User: The target is a Clan AA aspartic protease from Poribacteria bacterium: MWNTIMITGKIRDERVAIIEIEVLGLNQRAKIEATVDTGFTGYLTLPEFLIDYLSLPQIGTRHTIIAHGSAVLLELYLAKVIWHGKERDIEILQTDKQPLIGMSLLRGSRLKDPELLEIGLCQD

The starting antibody Fv, numbered sequentially along each chain, heavy (HC) and light (LC), is: VH: QVQLQETGGGLVQPGASMKLSCKASGFTITDYNIYWVRQRPGQGLEWVAWIRRTTGSTDYNDKVKGRATITRDTSSNTAYLQMSSLTSEDTAVYYCARLRGHDEYWGQGTTVTVSS VL: DIVLTQTPLTLPVSPGQRATISCRASQSLARYEPPSFQWYQQKPGQPPKLLVYWVSKLASGVPARFSGSGSGTDFTLTIHPVEPEDFATYFCQQRYLSTLTFGGGTKLEIK

A model of the two together, with the target as the first chain:
């Protein structure tokens, strides 16, 4: 059955799923809007100003698939997010586009109510 | 001890090109994002371009996209702004800056005047 | 692009009084909390000097008489009390994704 701690969002312009997500850095946290993108294989992308605000540590670079199946080399950072009410360690890819939530973060979740954009944790 | 110094300004004819330099001292230029910001006479500030520290990826203000190029040279610890097809709207003081949270450093600026 | 509109363009005040400078963004900055929103001071012949970053945080060495506030589309810089060295031009600035934009400036003048 569904986890009682639900992630909720909204559908913008009838086609874009937007979720508010809280990202935790070293001493700061930020709440951001991110677009769900099933074509993005990573966890979350963030723009430079949030990486700077959160003081996220860089751990290298990674080839990643973002658009049209093309692989690009992006800078890689570490962060925590609040996901289904719990802190989860994730990798952040830096882009200066709209933040994206990818399949690596969505794994273990399923859409509970497509009209309300509610995402529940799949129980073991 | 961190210092940025712009050079390369001067009088330029319309339609010509320019190349501005930003010499960094007290830090390695590839450790920080470098920005170009300009200020037209009697007006406010306008971001022109920036170059990202690690990957060297760049972005530009739409007003200069297609005719501006920001680059850097690690051996000389210098960033550059090249612009072509200059018009009177490009007349400004050009600053380079290292902008990171509350830790900001700006050069003194170099003046570019585009006149016929 | 997000346009920042500052009011007033010129603000005459006397030393010791309160100055309030407003900056309005053409789109809400609330997609991020906090938004990247700064205030700069500029005196003639000098580069800009950062006063306030991330809406309300004072830059190092900036006196407590400066304060920033705001959310969404509306942001404010307050100077109280105004001192003689505060007569200068003030700019708001925001960063949204890769784009930086500045307000047109507010000139604080002695009354």
């Amino acid at each position: 059955m569904w986890n009682t701690i639900m992630i909720t969002g909204k559908i913008r312009d009838e086609r874009v799923a937007i979720i508010e997500i809280e990202v935790l850095g070293l001493n700061q946290r930020a709440k951001i809007e991110a677009t769900v993108d099933t074509g993005f294989t990573g966890y979350l992308t963030l723009p430079e100003f949030l990486i700077d605000y959160l003081s996220l540590p860089q751990i290298g670079t990674r080839h990643t698939i973002i658009a049209h199946g093309s692989a690009v080399l992006l800078e890689l950072y570490l962060a925590k997010v609040i996901w289904h009410g719990k802190e989860r360690d994730i990798e952040i890819l830096q882009t200066d586009k709209q933040p994206l939530i990818g399949m690596s973060l969505l794994r273990g979740s399923r859409l509970k109510d497509p009209e309300l954009l509610e995402i529940g944790l799949c129980q073991d | 001890q961190v210092q940025l110094q712009e050079t390369g300004g001067g009088l330029v004819q319309p339609g010509a090109s320019m190349k501005l330099s930003c010499k960094a001292s007290g830090f390695t230029i590839t450790d920080y994002n470098i920005y170009w910001v300009r200020q037209r006479p009697g007006q406010g500030l306008e971001w022109v371009a920036w170059i990202r520290r690690t990957t060297g990826s760049t972005d530009y203000n739409d007003k200069v996209k297609g005719r501006a190029t920001i680059t850097r040279d690690t051996s000389s610890n210098t960033a550059y702004l090249q612009m072509s097809s200059l018009t009177s709207e490009d007349t400004a003081v050009y600053y380079c800056a290292r902008l990171r949270g509350h830790d900001e450093y700006w050069g003194q600026g170099t003046t570019v005047t585009v006149s016929s | 692009d997000i346009v920042l509109t500052q009011t007033p363009l010129t603000l005459p005040v006397s030393p010791g009084q309160r100055a309030t400078i407003s900056c309005r963004a053409s789109q809400s900055l609330a997609r991020y909390e906090p938004p990247s929103f700064q205030w700069y001071q500029q005196k003639p012949g000098q580069p800009p000097k950062l006063l306030v970053y991330w809406v309300s945080k004072l830059a190092s060495g900036v006196p407590a008489r400066f304060s920033g506030s705001g959310s969404g589309t509306d942001f404010t810089l307050t100077i109280h009390p105004v001192e003689p060295e505060d007569f200068a031009t003030y700019f708001c600035q925001q960063r949204y994704l890769s784009t930086l934009t500045f307000g047109g400036g507010t000139k604080l003048e002695i009354k």

Model: All structures and binding effects here are model predictions, so experiments might show something different.

User: Rate LC tryptophan 54 to phenylalanine: helps, hurts, or neutral?

Model: It is predicted to help, and the swap is kept. Both rings at this CDR-L2 position rest against target Phe49 and Tyr53. The partners are unchanged, so the smaller ring may simply fit that aromatic patch better.

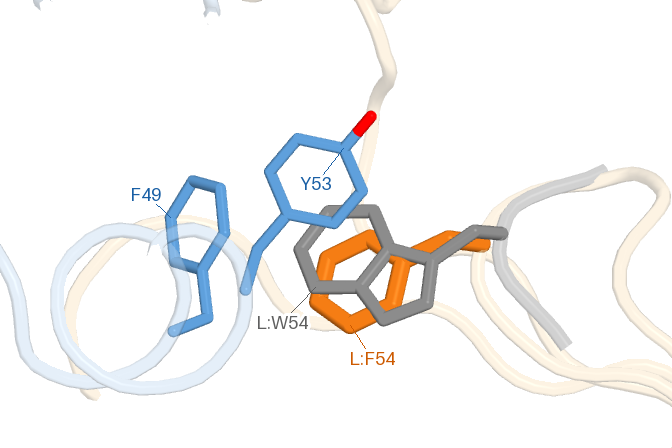
LC tryptophan 54 (old, gray) to phenylalanine (new, orange), with target Phe49 and Tyr53 (blue). In every panel, a dashed line is a polar contact in that particular model; the text follows the consensus of the predictions, so the two can differ.

User: Could HC threonine 54 to serine boost affinity?

Model: No, predicted binding stays level, so threonine remains. Serine preserves the hydroxyl and this CDR-H2 residue's hydrogen bonds to target Glu75. An added bond to target Gln58 brings no evident benefit.

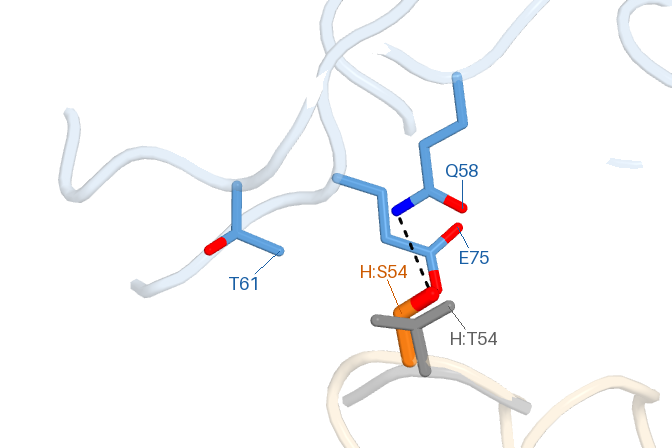
HC threonine 54 to serine, with target Gln58, Thr61 and Glu75.

User: What is the expected affinity change for LC serine 36 to threonine?

Model: A large predicted decrease. This CDR-L1 serine lies against target Phe49, and the mutant cannot be placed reliably on the target. Perhaps the extra methyl group has no room.

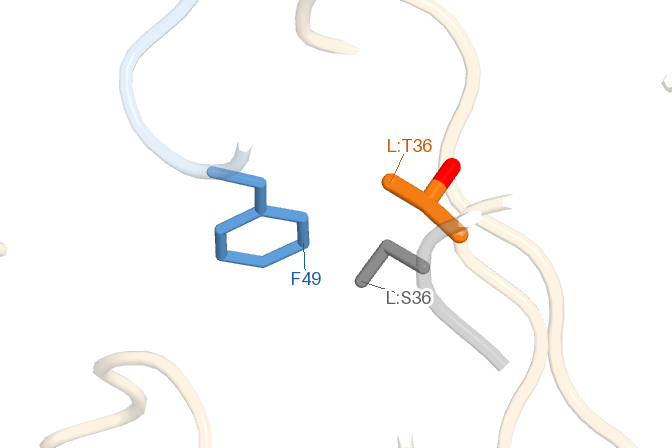
LC serine 36 to threonine, with target Phe49.

User: Before I order HC arginine 52 to tyrosine, does it hurt binding?

Model: Yes, modelled binding suffers badly. This CDR-H2 arginine forms salt bridges with target Glu48 and Glu75 and hydrogen bonds with Tyr77 and Gln94. Tyrosine yields no dependable binding arrangement, possibly because this design relies on that positive charge.

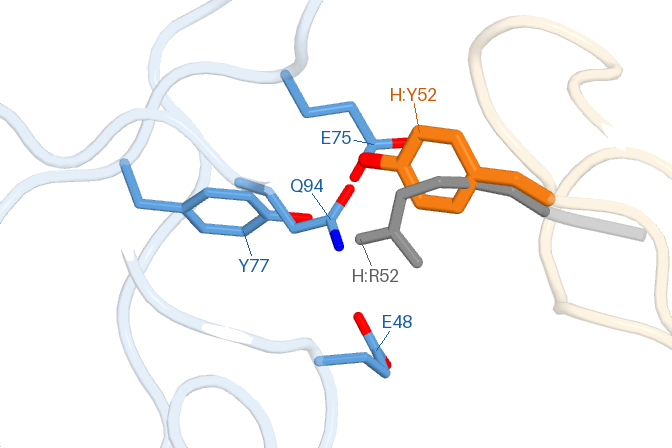
HC arginine 52 to tyrosine, overlaid on the earlier pose, with target Glu48, Glu75, Tyr77 and Gln94.

User: Consider HC arginines 52 and 53 to leucine, plus LC proline 34 to isoleucine. Does that raise, lower, or preserve binding?

Model: It sharply lowers predicted binding, leaving the complex uncertain. Leucines cannot replace the arginines' salt bridges to the target's glutamates, and the CDR-L1 proline that touches target Tyr53 is also gone. No single swap can be blamed.

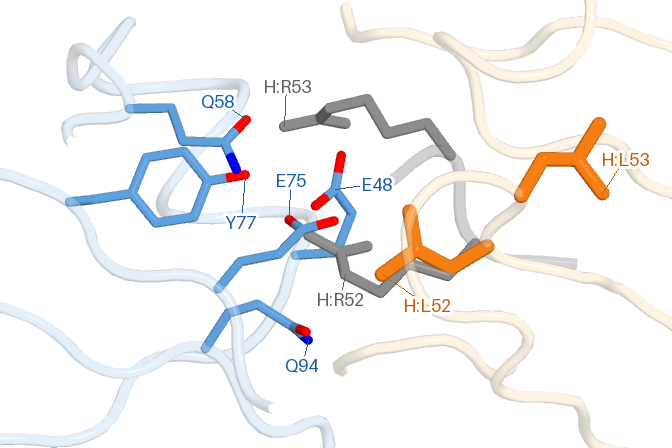
HC arginines 52 and 53 to leucine, overlaid on the earlier pose, with target Glu48, Glu75 and Tyr77.

User: Is LC arginine 31 to tyrosine deleterious?

Model: Yes, it is predicted to be. The CDR-L1 backbone still hydrogen-bonds to target Glu33, but the salt bridge and packing there disappear. That apparently outweighs relieving any repulsion from target Arg12.

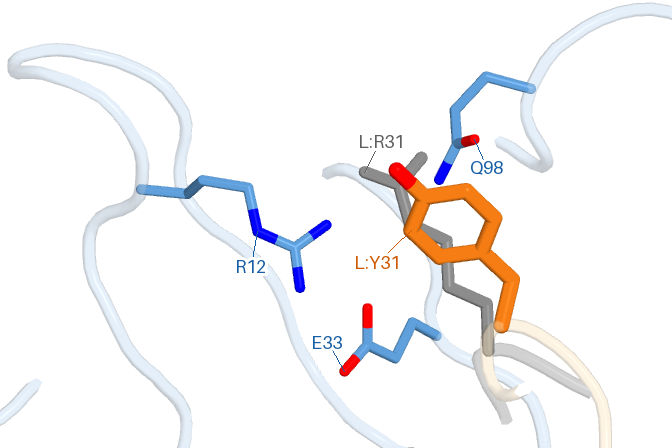
LC arginine 31 to tyrosine, with target Arg12, Glu33 and Gln98.

User: Rate HC glycine 101 to threonine, LC arginine 31 to phenylalanine and LC arginine 95 to glutamine together.

Model: They help predicted binding, and all three join the best design so far. In CDR-H3, Thr101 keeps the backbone hydrogen bond to target Asp52 and adds one through its side chain. LC Phe31 retains only the backbone bond to target Glu33. In CDR-L3, Gln95 meets target Phe49, replacing arginine's contact with Glu48 and salt bridge to Asp96. Meanwhile, HC Arg52 loses its glutamate salt bridges and settles against target Asp96. The swaps' contributions cannot be separated.

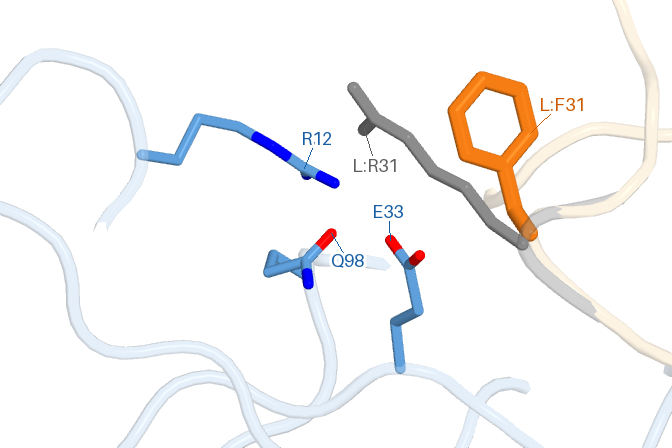
LC arginine 31 to phenylalanine, with target Arg12, Glu33 and Gln98.

User: Could LC leucine 97 to isoleucine boost affinity?

Model: No, it is expected to reduce binding. Either residue in CDR-L3 touches target Asp96, Lys97 and Gln98. However, HC Asn33 and Trp50 lose packing against target Glu48 while HC Arg52 returns to it, suggesting that the different branching shifts the wider interface.

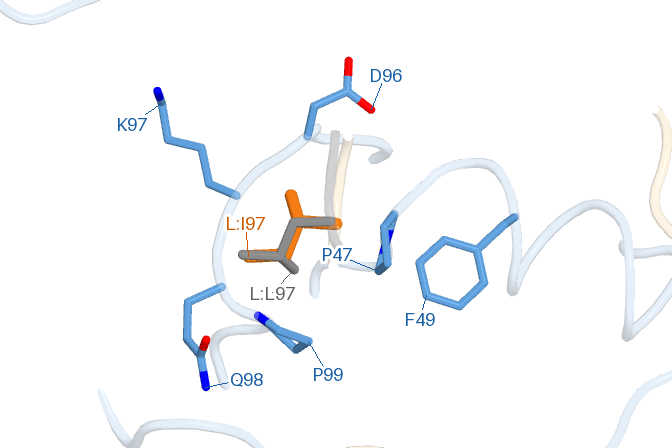
LC leucine 97 to isoleucine, with target Asp96, Lys97 and Gln98.

User: What affinity change is expected for HC arginine 53 to glycine?

Model: A steep computed decrease. This CDR-H2 arginine pairs with target Glu48 and hydrogen-bonds to Tyr77, whereas glycine holds no lasting contact. The long, charged side chain probably serves as an anchor.

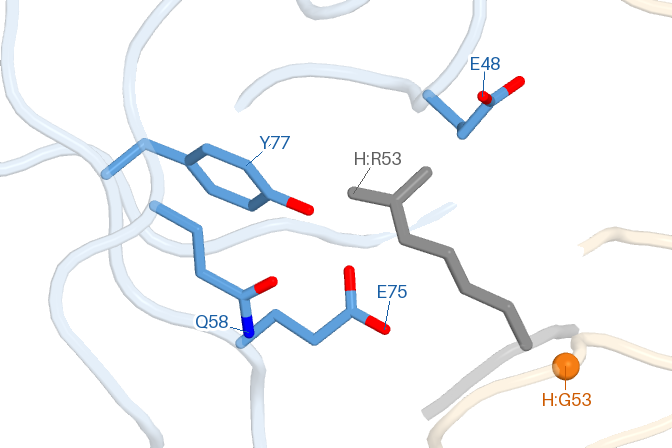
HC arginine 53 to glycine, with target Glu48 and Tyr77.

User: Before I order LC phenylalanine 31 to tyrosine, does it hurt?

Model: No, the prediction is essentially neutral, and phenylalanine stays. Both bond to target Glu33 backbone to backbone, so the hydroxyl seems to add nothing. Since tyrosine fares worse than arginine earlier, phenylalanine may not be what improves the triple mutant.

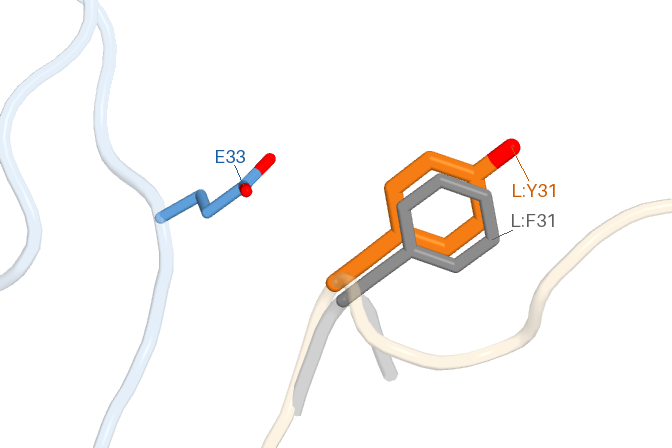
LC phenylalanine 31 to tyrosine, with target Glu33.

User: Consider LC tyrosine 96 to proline. Does it raise, lower, or preserve binding?

Model: It greatly lowers modelled binding. Tyrosine only grazes target Gln98, and proline only brushes Pro47 and Phe49, so direct contacts explain little. Proline's constrained backbone may distort CDR-L3.

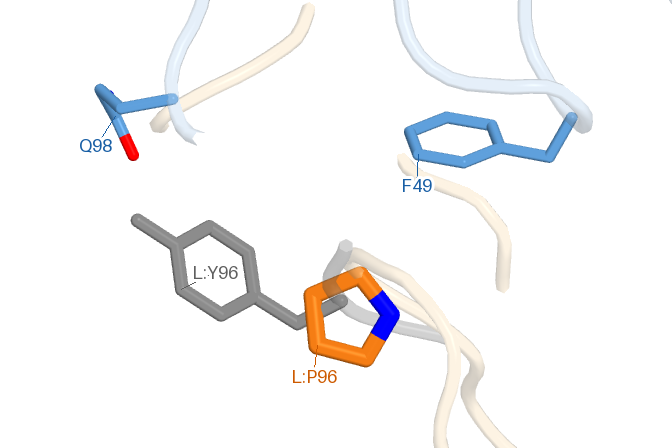
LC tyrosine 96 to proline, with target Phe49 and Gln98.

User: Is LC tyrosine 32 to isoleucine deleterious?

Model: No, it is predicted to be advantageous, and it carries forward. In CDR-L1, tyrosine covers target Ile32, Pro47, Phe49 and Leu50, while isoleucine reaches just Ile32 and Phe49. The smaller hydrophobic side chain may let its neighbours settle closer: LC Phe31 gains packing against target Glu33, and LC Leu97 against target Pro47.

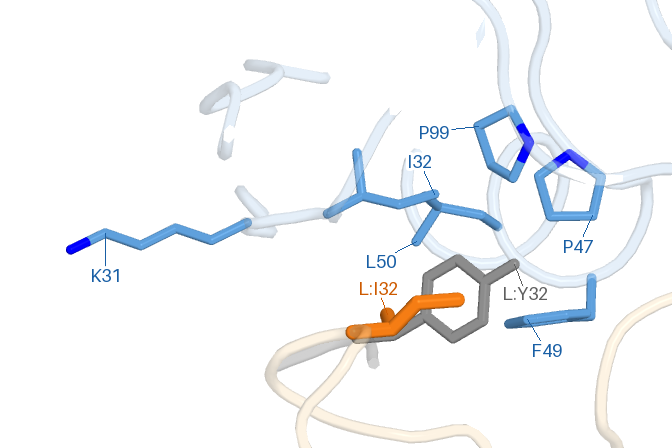
LC tyrosine 32 to isoleucine, with target Ile32, Pro47, Phe49 and Leu50.

User: Rate LC isoleucine 32 to tryptophan: helps, hurts, or neutral?

Model: It hurts predicted binding severely. Tryptophan additionally reaches target Pro47 and Leu50, but LC Phe31 loses its packing with target Glu33, as do HC Asn33 and Trp50 with target Glu48. Bulk here seems to cost fit elsewhere.

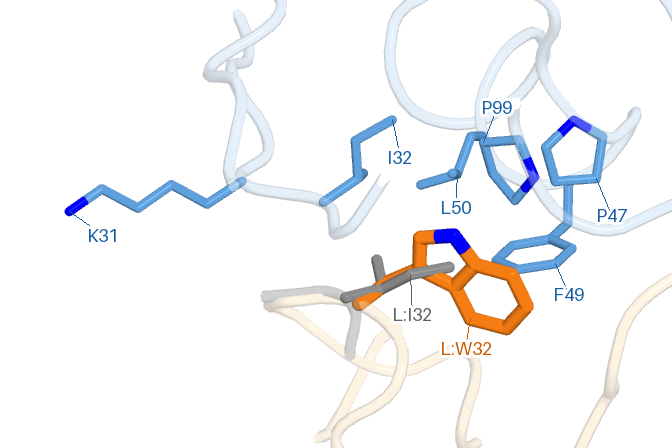
LC isoleucine 32 to tryptophan, with target Ile32, Pro47, Phe49 and Leu50.

User: Could HC arginine 53 to proline, LC isoleucine 32 to tryptophan and LC leucine 97 to phenylalanine together boost affinity?

Model: No, expected binding falls sharply. Proline forfeits the bonds to target Glu48 and Tyr77, and tryptophan adds contact with target Leu50. Phenylalanine stays on target Lys97 but trades Pro47 and Asp96 for Gln98 and Pro99. Losing that arginine and adding that tryptophan are each damaging alone, so phenylalanine's role is unclear.

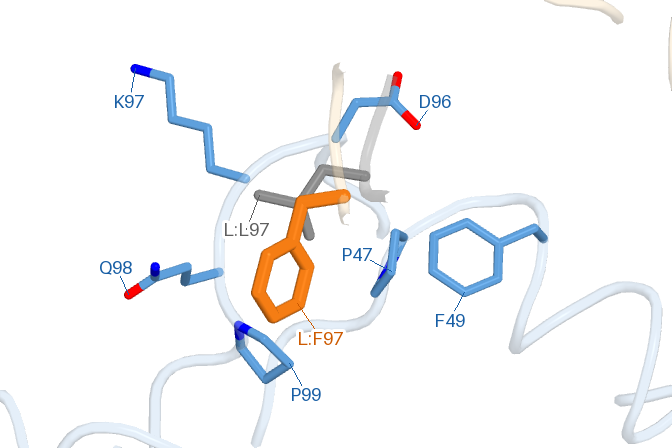
LC leucine 97 to phenylalanine, with target Pro47, Asp96, Lys97, Gln98 and Pro99.

User: What is the expected affinity change for LC glutamate 33 to valine?

Model: None to speak of in the predictions, so glutamate remains. This CDR-L1 residue bonds to target Lys31 through their backbones, which valine does too.

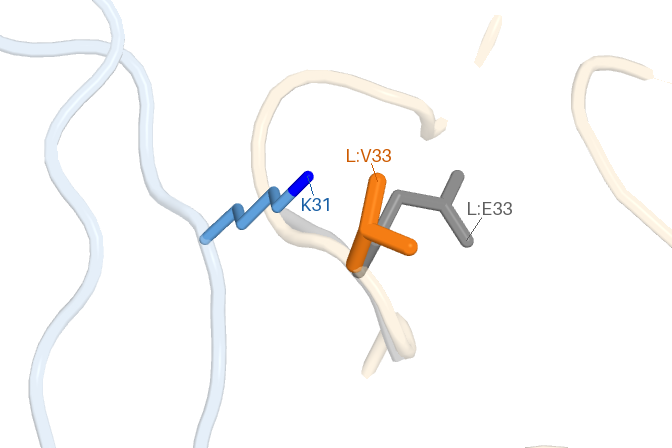
LC glutamate 33 to valine, with target Lys31.

User: Before I order HC arginine 52 to tyrosine, HC threonine 54 to histidine and LC lysine 57 to asparagine, does the combination hurt?

Model: No, computed binding is about level, and the best design so far stands. HC Tyr52 gives up the salt bridge to target Asp96 but lies against Thr95 and Asp96 and hydrogen-bonds to Gln94. HC His54 exchanges hydrogen bonds with target Glu75 for ones with Gln94 and the Leu73 backbone. In CDR-L2, Asn57 keeps the bond to target Gln28 but loses packing there and with Tyr53. Tyr52 may now be tolerated because the arginine has already left the glutamates, or because the accompanying swaps compensate.

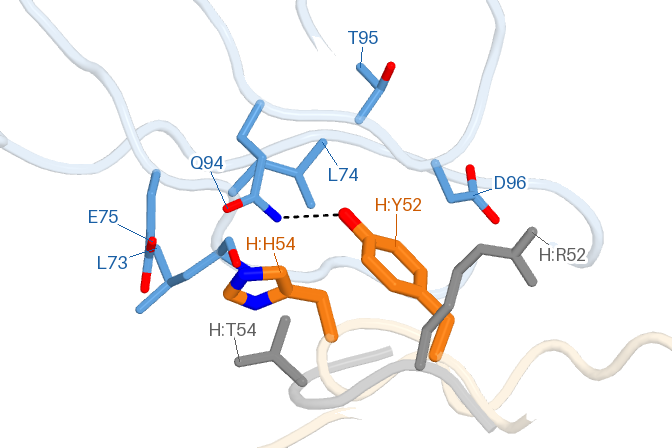
HC threonine 54 to histidine and arginine 52 to tyrosine, with the old binder overlaid on the new pose beside target Leu73, Glu75, Gln94 and Asp96.

User: Which design is best overall, and what does this target want?

Model: The best combines HC Thr101 with LC Phe31, Ile32, Phe54 and Gln95, and is predicted to bind far better than the start, with a confidently modelled interface: VH: QVQLQETGGGLVQPGASMKLSCKASGFTITDYNIYWVRQRPGQGLEWVAWIRRTTGSTDYNDKVKGRATITRDTSSNTAYLQMSSLTSEDTAVYYCARLRTHDEYWGQGTTVTVSS VL: DIVLTQTPLTLPVSPGQRATISCRASQSLAFIEPPSFQWYQQKPGQPPKLLVYFVSKLASGVPARFSGSGSGTDFTLTIHPVEPEDFATYFCQQQYLSTLTFGGGTKLEIK

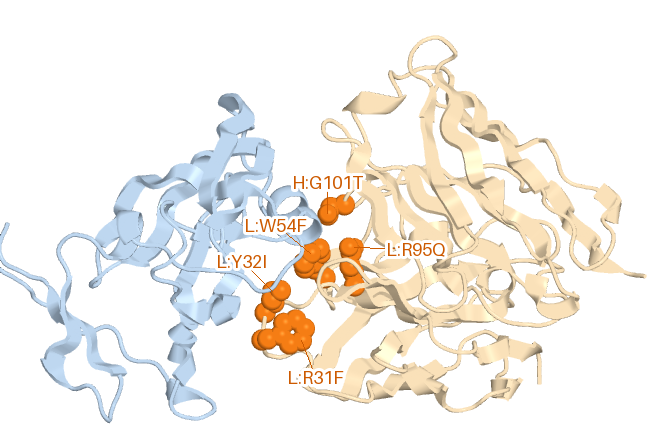
The final complex, with the target pale blue, the binder pale orange and the changed side chains as orange spheres.

The predictions favor charged and polar HC residues facing the target's acids: Arg53 for target Glu48, a small hydroxyl residue at 54 for target Glu75, and Arg100 with Thr101 for target Asp52, though those last two are never changed alone. Arginine is the safer choice at HC 52, where tolerance depends on context.

On the LC side, they favor moderately sized hydrophobic residues: isoleucine at 32 against target Ile32 and Phe49, phenylalanine at 54 against target Phe49 and Tyr53, and leucine at 97 beside target Pro47, Asp96 and Lys97. LC 31 and 33 supply backbone hydrogen bonds that survive side-chain changes, although losing LC Arg31 alone carries a cost.

They disfavor removing HC Arg53, or placing tryptophan at LC 32, threonine at LC 36, proline at LC 96 or isoleucine at LC 97. Around target Phe49, fit appears to matter more than touching extra residues.